Scientist: What is the starting design, and how does it sit?

Colleague: It is a 68-residue minibinder against a DUF6985 domain-containing protein from Campylobacter. All structures and binding outcomes here are computational estimates, and none has been measured.

The target sequence is: MLKTINDSVFGEISYKHSWFKEDEVVFFGKLQKVKIKIKAFKGEEILQSQRDNYKIFKWFIQQNLSEIYKNLQEYCEKFYETNEKIEQILELTSIYFARDGSWGMLFESKYDVENGLAILFNNDSMIVNSQDVLL

The starting binder is: NKLSKKKKKEFEELGKEAEEKAEAFLNGEISEKEFVDFYDSIATKYLKHEKELDKIFDVLEEAYDESQ

Here is the predicted structure of the unmutated complex.
Amino acid sequence: MLKTINDSVFGEISYKHSWFKEDEVVFFGKLQKVKIKIKAFKGEEILQSQRDNYKIFKWFIQQNLSEIYKNLQEYCEKFYETNEKIEQILELTSIYFARDGSWGMLFESKYDVENGLAILFNNDSMIVNSQDVLL
Amino acid sequence: NKLSKKKKKEFEELGKEAEEKAEAFLNGEISEKEFVDFYDSIATKYLKHEKELDKIFDVLEEAYDESQ
């Protein structure tokens, strides 16, 4: 039913509004099931920049865990006005690969069920906001 | 996911805009680039709401398929 291809980097992926597959990432000290989302419209090619980001994304998360946690914690403290640990607020659900060279981690948030939260990476920058604002 | 009244109205208005864009595209009133840019903007902005916007995306994708 869904279109499926075998990409040289992403492997077997299916299309529904974007390319996707299941993957796993260590985050919050445990193995998390996530959906990989690769932005493309029908007929658009997957970009090499998207592939390059996928090749390194697990390594990047592990290398930058402290900074990622810090940015997420700072957002939650400022905008949710809570001192709860972020692993009690956020659930990692997806990794998103945009077409402009950015990529990020998408979370469900118990304080913003409607909009969730995201952290986007572009080279060395990390930007946190609700998904409807940031994306 | 329960949607706020504001978000529901926003998606209703988006649905009307999507049908207009699909018609304009099939009638040659906007370019393929303009059409794809419109699709990409809403798909990116509302990534969390893919399921709520399924019909909108289907309308746009069907118009694209018809144009090919």

The binder's second helix lays V36 and Y39 against target F41, and L47 against target K37, Y96, L106 and L135. Binder K48 pairs with target E108, while S4 and K7 hold target E114 nearby. The third helix runs past target H17 and K42.

Scientist: How does the candidate with D54P and E61R fare?

Colleague: It underperforms badly in silico. Both original residues, in the binder's third helix, hydrogen-bond to target H17, and the candidate has no reliable pose. Proline may disrupt the helix, and arginine may be repelled by target K42.

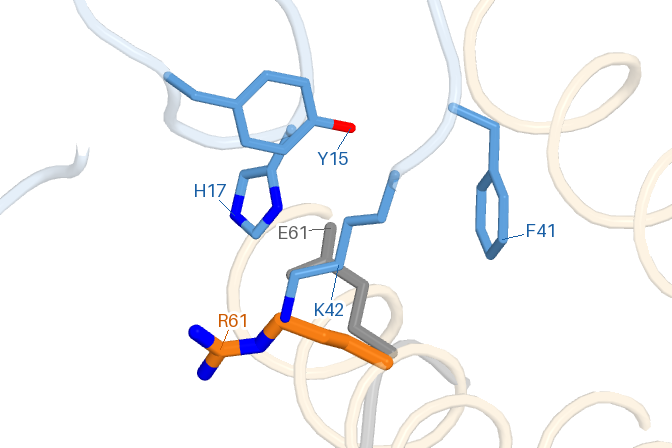
E61R, with the candidate overlaid on the earlier pose near target H17, F41 and K42, shows the old side chain in gray, the new in orange and the target in blue. Throughout, dashed lines are the polar contacts of just the one model drawn; the description keeps to bonds found in a majority of the models.

Scientist: What about D54L with D58Q?

Colleague: That underperforms too, and its placement is uncertain. Binder D58 only grazes target H17, but leucine cannot reproduce D54's side-chain hydrogen bond to it, which may be the greater cost.

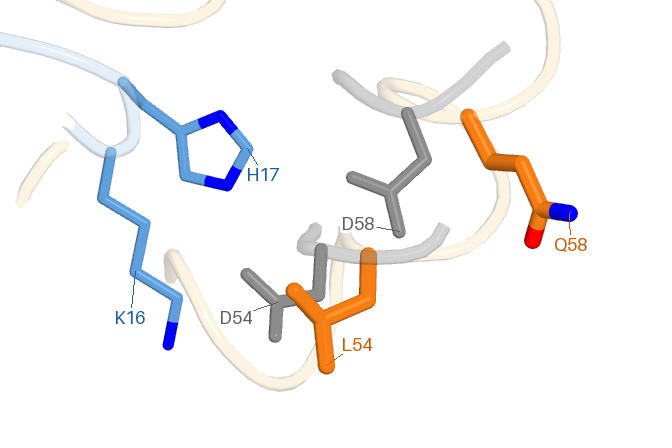
D54L and D58Q are shown with target K16 and H17.

Scientist: And Y39F with F57L?

Colleague: This candidate outperforms the start in silico and becomes the working design. Binder F39 keeps the tyrosine's contact with target F41 and also reaches H17, where L57 still rests. Binder E50 gains a salt bridge to target K35. Shedding a hydroxyl and some bulk may let the helices settle better, though neither swap is isolated.

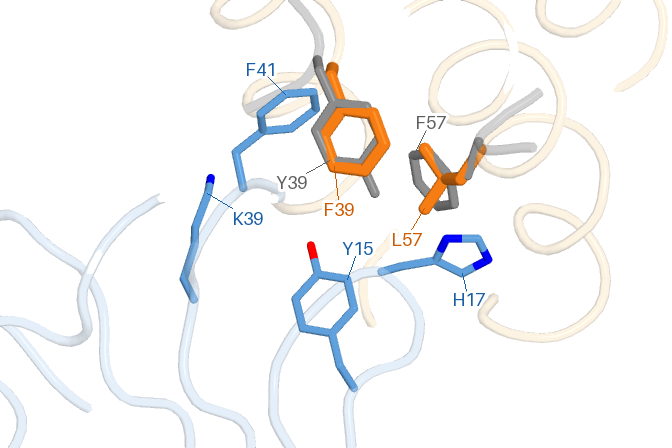
Y39F and F57L appear beside target Y15, H17, K39 and F41.

Scientist: Suppose it takes D40G, K48R, D54H and E61T.

Colleague: The result is far below the working design, without a dependable pose. Glycine removes the binder side chain lying against target K39 and may loosen the second helix. Positions 54 and 61 lose the acids that engage target K16 and H17. Arginine keeps the charge facing target E108, but its own effect is hidden among the rest.

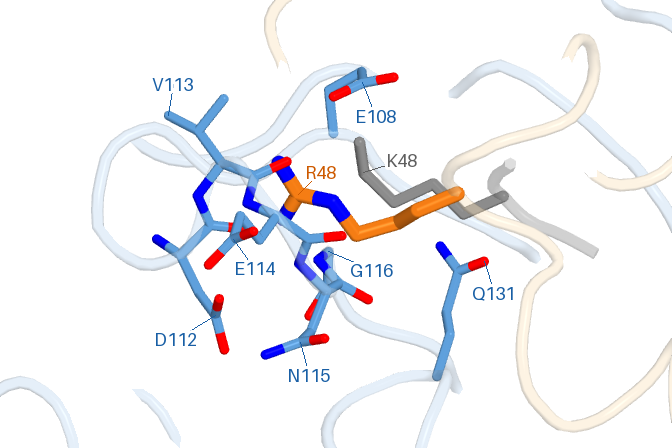
K48R is shown near target E108, V113, E114 and Q131, with the candidate superimposed on the earlier pose.

Scientist: How do S4Q and K48A do?

Colleague: They underperform by a wide margin. Binder S4, in the opening loop, hydrogen-bonds to target E114, whereas glutamine finds no lasting contact. Alanine still touches target N115 and Q131, but gives up lysine's salt bridge to E108 and its bond to the V113 backbone. Both swaps seem to loosen the hold on one target loop.

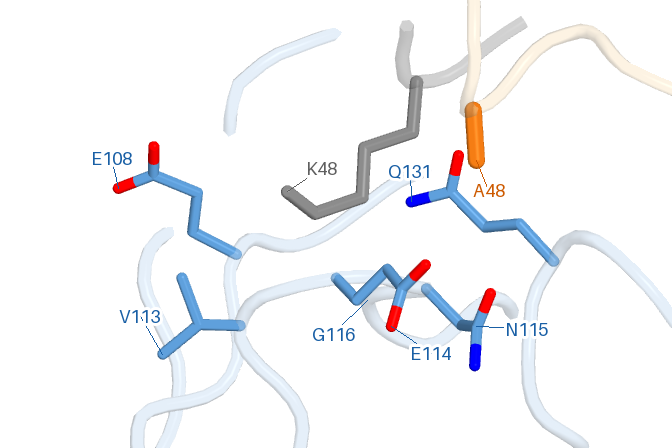
K48A is drawn with target E108, V113 through G116, and Q131.

Scientist: What happens with E50L and Y64F?

Colleague: The candidate underperforms in silico. Binder E50, at the start of the third helix, pairs with target K35 and K37, and leucine engages neither. F64 meets target F41 as the tyrosine does, so the missing acid is the likelier cause.

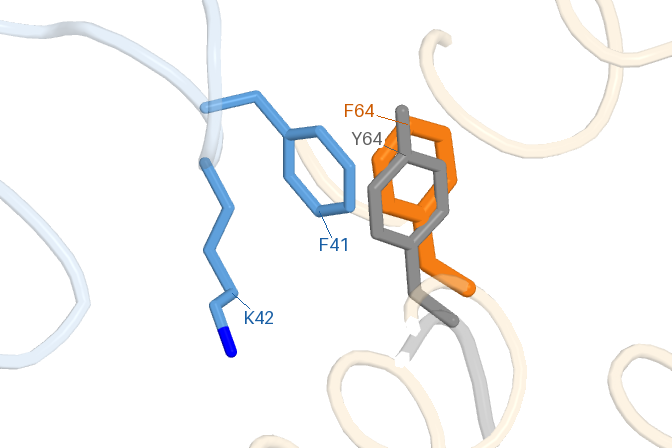
Y64F is shown beside target F41 and K42.

Scientist: And L47I together with K48R?

Colleague: That pair outperforms the working design and is carried forward. In the second helix, I47 keeps contact with target K37, Y96 and L106, loses L135, and adds a backbone hydrogen bond to K37. R48 retains lysine's partners and also bonds to the backbone of target E114. Arginine's broad tip can donate hydrogen bonds in several directions, which plausibly suits this loop.

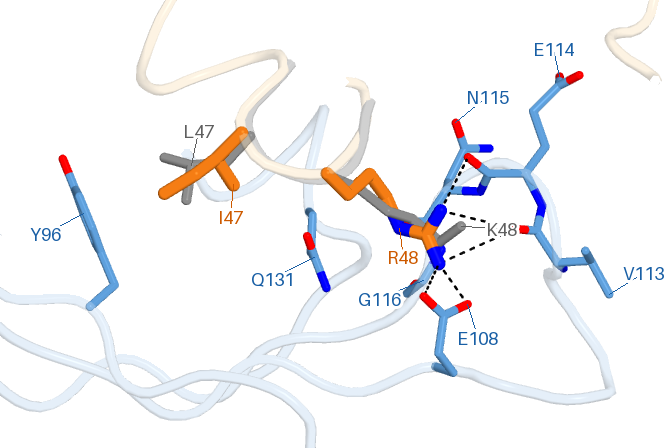
K48R and L47I appear with target Y96, E108, V113, E114 and Q131.

Scientist: What if I47L is paired with D54E?

Colleague: It underperforms. Leucine regains target L135 but loses the backbone bond to K37. The longer binder E54 keeps a salt bridge to target K16 yet lets go of H17, which binder D58 picks up. Binder T44 also leaves target Y96. Even these conservative swaps appear to disturb the fit.

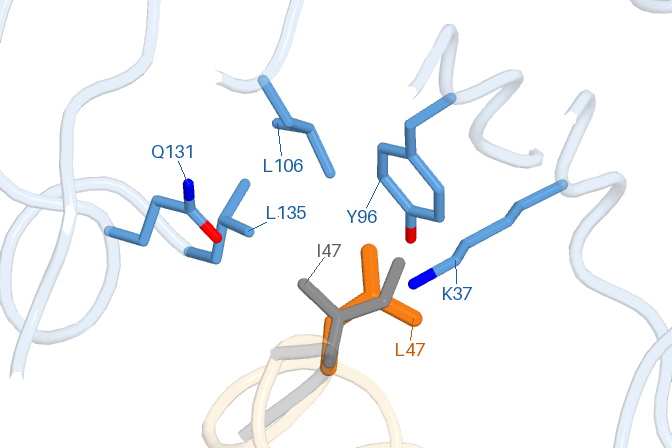
I47L is drawn among target K37, Y96, L106 and L135.

Scientist: How about S4H and D65Y?

Colleague: In silico this underperforms heavily, and no trustworthy pose emerges. It replaces the binder serine that bonds to target E114 and the acid, late in the third helix, that pairs with target K42. Rings may fit poorly in place of either small polar group.

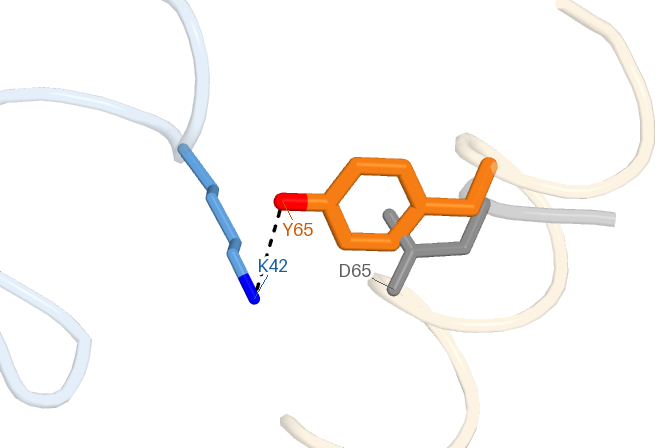
D65Y is shown next to target K42.

Scientist: What do K33E and T44N give?

Colleague: A candidate that outperforms the working design and replaces it. Binder position 33, in the second helix, has no stable target contact either way. Farther along, N44 keeps threonine's hydrogen bond to target Y96 and adds one to K39, while giving up packing on Y96 and L135. An amide that both donates and accepts bonds may suit that spot, though the charge reversal could also contribute.

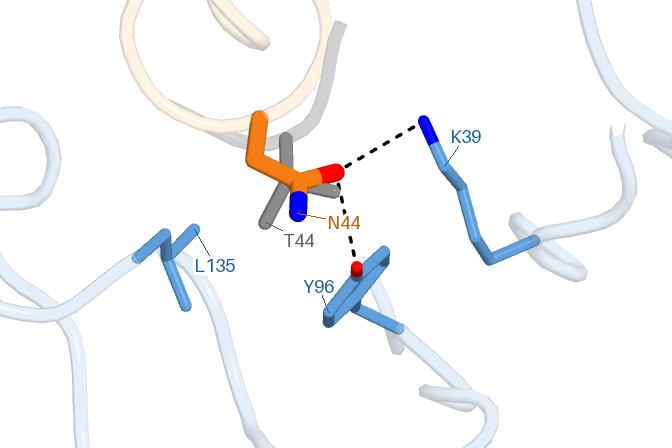
T44N appears with target K39, Y96 and L135.

Scientist: And D40M with I47V?

Colleague: Those swaps underperform. Binder M40 spreads across target K39, A40 and F41 but forfeits the salt bridge to K39, and binder N44 loses its bond to that lysine too. The smaller V47 no longer reaches target Y96. The added greasy contact apparently fails to repay these losses.

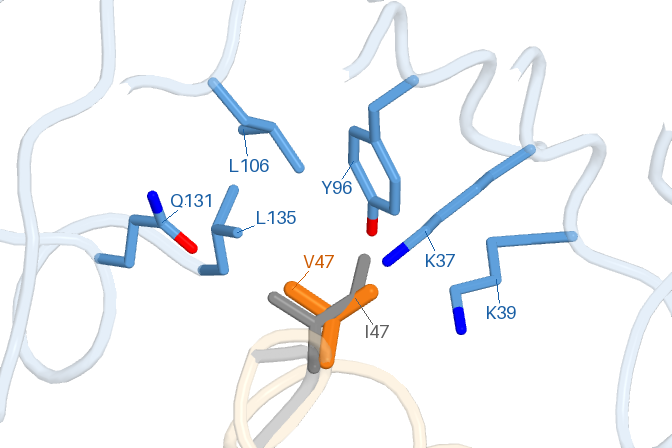
I47V is shown with target K37, Y96, L106 and L135.

Scientist: How does R48K with D58Q compare?

Colleague: It underperforms the working design in silico. Binder K48 still pairs with target E108 and bonds to the V113 backbone, but misses the E114 backbone. Binder position 58 only brushes target H17 before and after. That points toward arginine's extra bond, although the loss of an acid may count too.

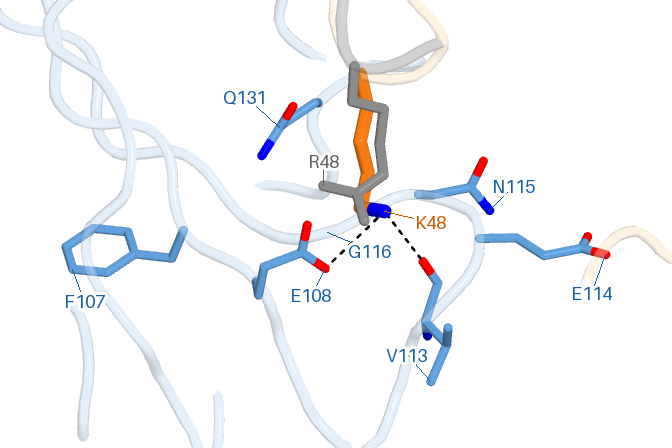
R48K is drawn near target E108, V113, E114 and Q131.

Scientist: What about S4Y and I47L?

Colleague: They underperform sharply. Binder Y4 loses serine's bonds to target E114, and binder K7, R48 and H49 each shed contact with that loop. L47 still touches target K37 and Y96, but loses L106, L135 and the backbone bond. The damage seems to spread beyond the swapped residues.

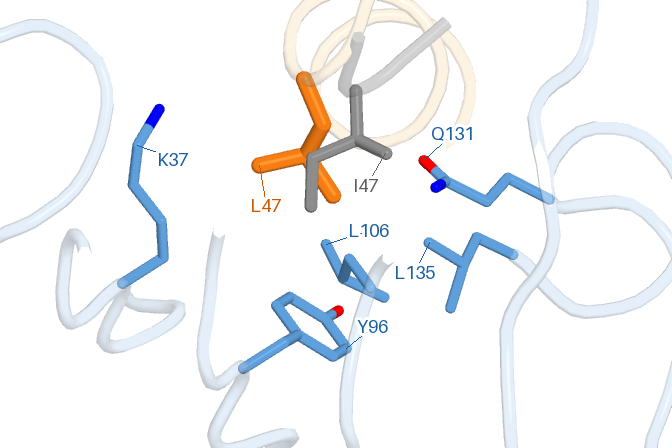
I47L appears beside target K37, Y96, L106 and L135.

Scientist: And S4H, R48H, D54H and D65M together?

Colleague: This also lands far below the working design, with no credible pose. It replaces binder side chains that hold target E114, E108, K16, H17 and K42. Histidine is shorter than arginine and mostly neutral, so it is probably a poor partner for E108, but the blame cannot be divided.

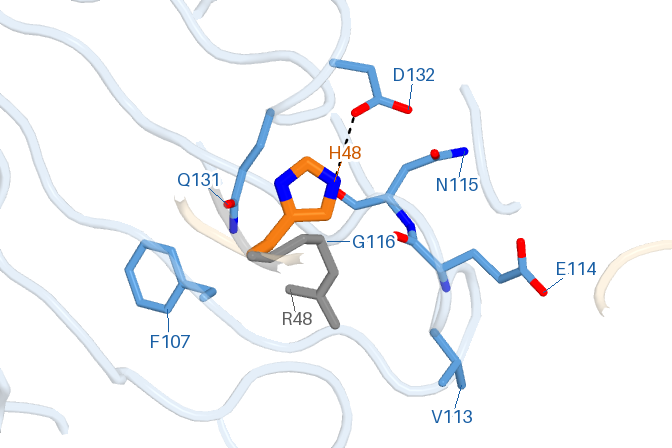
R48H is shown with target V113, E114, N115, Q131 and D132.

Scientist: How do F39L and N44T fare?

Colleague: They underperform by a long way. Binder L39 still meets target F41, while T44 touches L135 without asparagine's bonds to target K39 and Y96. Earlier working designs do well with threonine, so losing the aromatic ring may matter, but the contacts don't explain a drop this large.

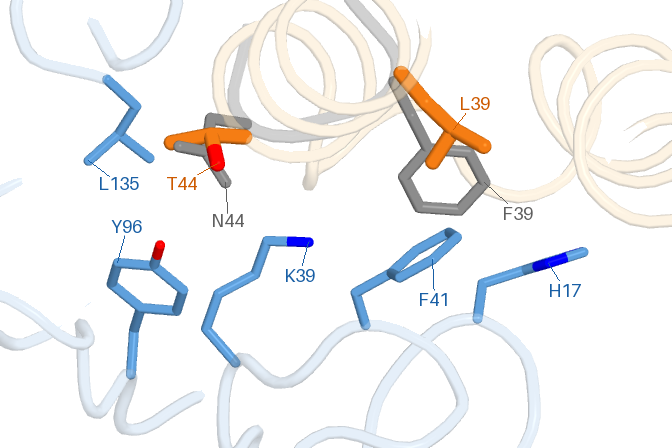
N44T and F39L are drawn with target H17, K39, F41, Y96 and L135.

Scientist: What about K5E, K7R, Y46F and Y64M?

Colleague: This candidate outperforms the working design in silico, and all its swaps are kept. In the binder's first helix, R7 retains lysine's bond to target N115 and adds salt bridges to E114 and D132, while position 5 stays clear of the target. F46, in the second helix, reaches target H17 where tyrosine had no steady partner. M64 lets go of target F41, and binder N44 loses its bond to target Y96. The gains at R7 and F46 plausibly outweigh those losses, but no swap is isolated.

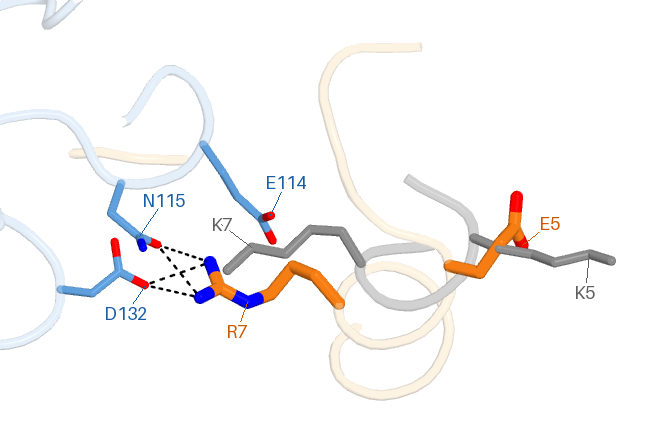
K7R and K5E are shown with target E114, N115 and D132.

Scientist: Which design is best overall?

Colleague: That one, which far outperforms the start in silico and has a confidently predicted interface. It carries K5E, K7R, K33E, Y39F, T44N, Y46F, L47I, K48R, F57L and Y64M.

Its sequence is: NKLSEKRKKEFEELGKEAEEKAEAFLNGEISEEEFVDFFDSIANKFIRHEKELDKILDVLEEAMDESQ

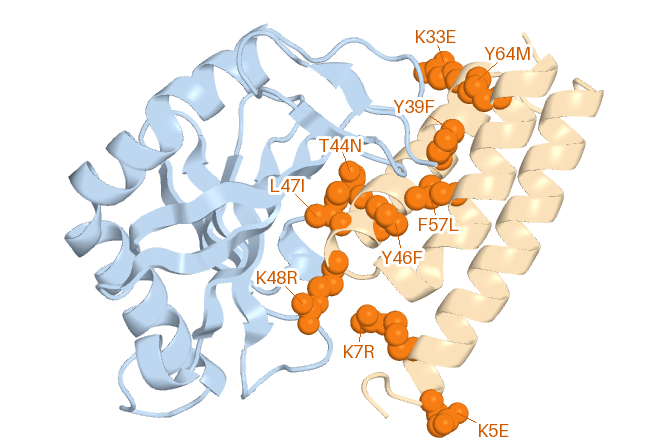
The whole final complex shows the target in pale blue, the binder in pale orange and the side chains that differ from the start as orange spheres.

Scientist: So what does this target want from a binder?

Colleague: The predictions favor serine at binder position 4 and arginines at 7 and 48, holding the acidic patch of target E108, E114 and D132. They favor isoleucine at 47 against target Y96 and L135, and asparagine at 44 beside target K39. Nonpolar binder residues V36 and F39 cover target F41, while F46 and L57 meet H17. Acids at binder 40, 50, 54, 58, 61 and 65 complement the target's lysines and H17, whereas the ring at 64 looks dispensable.

The predictions argue against larger residues at binder position 4, shorter ones at 48, replacing D54, and trading salt bridges for greasy contact. Because the swaps come in groups, each single preference remains an inference.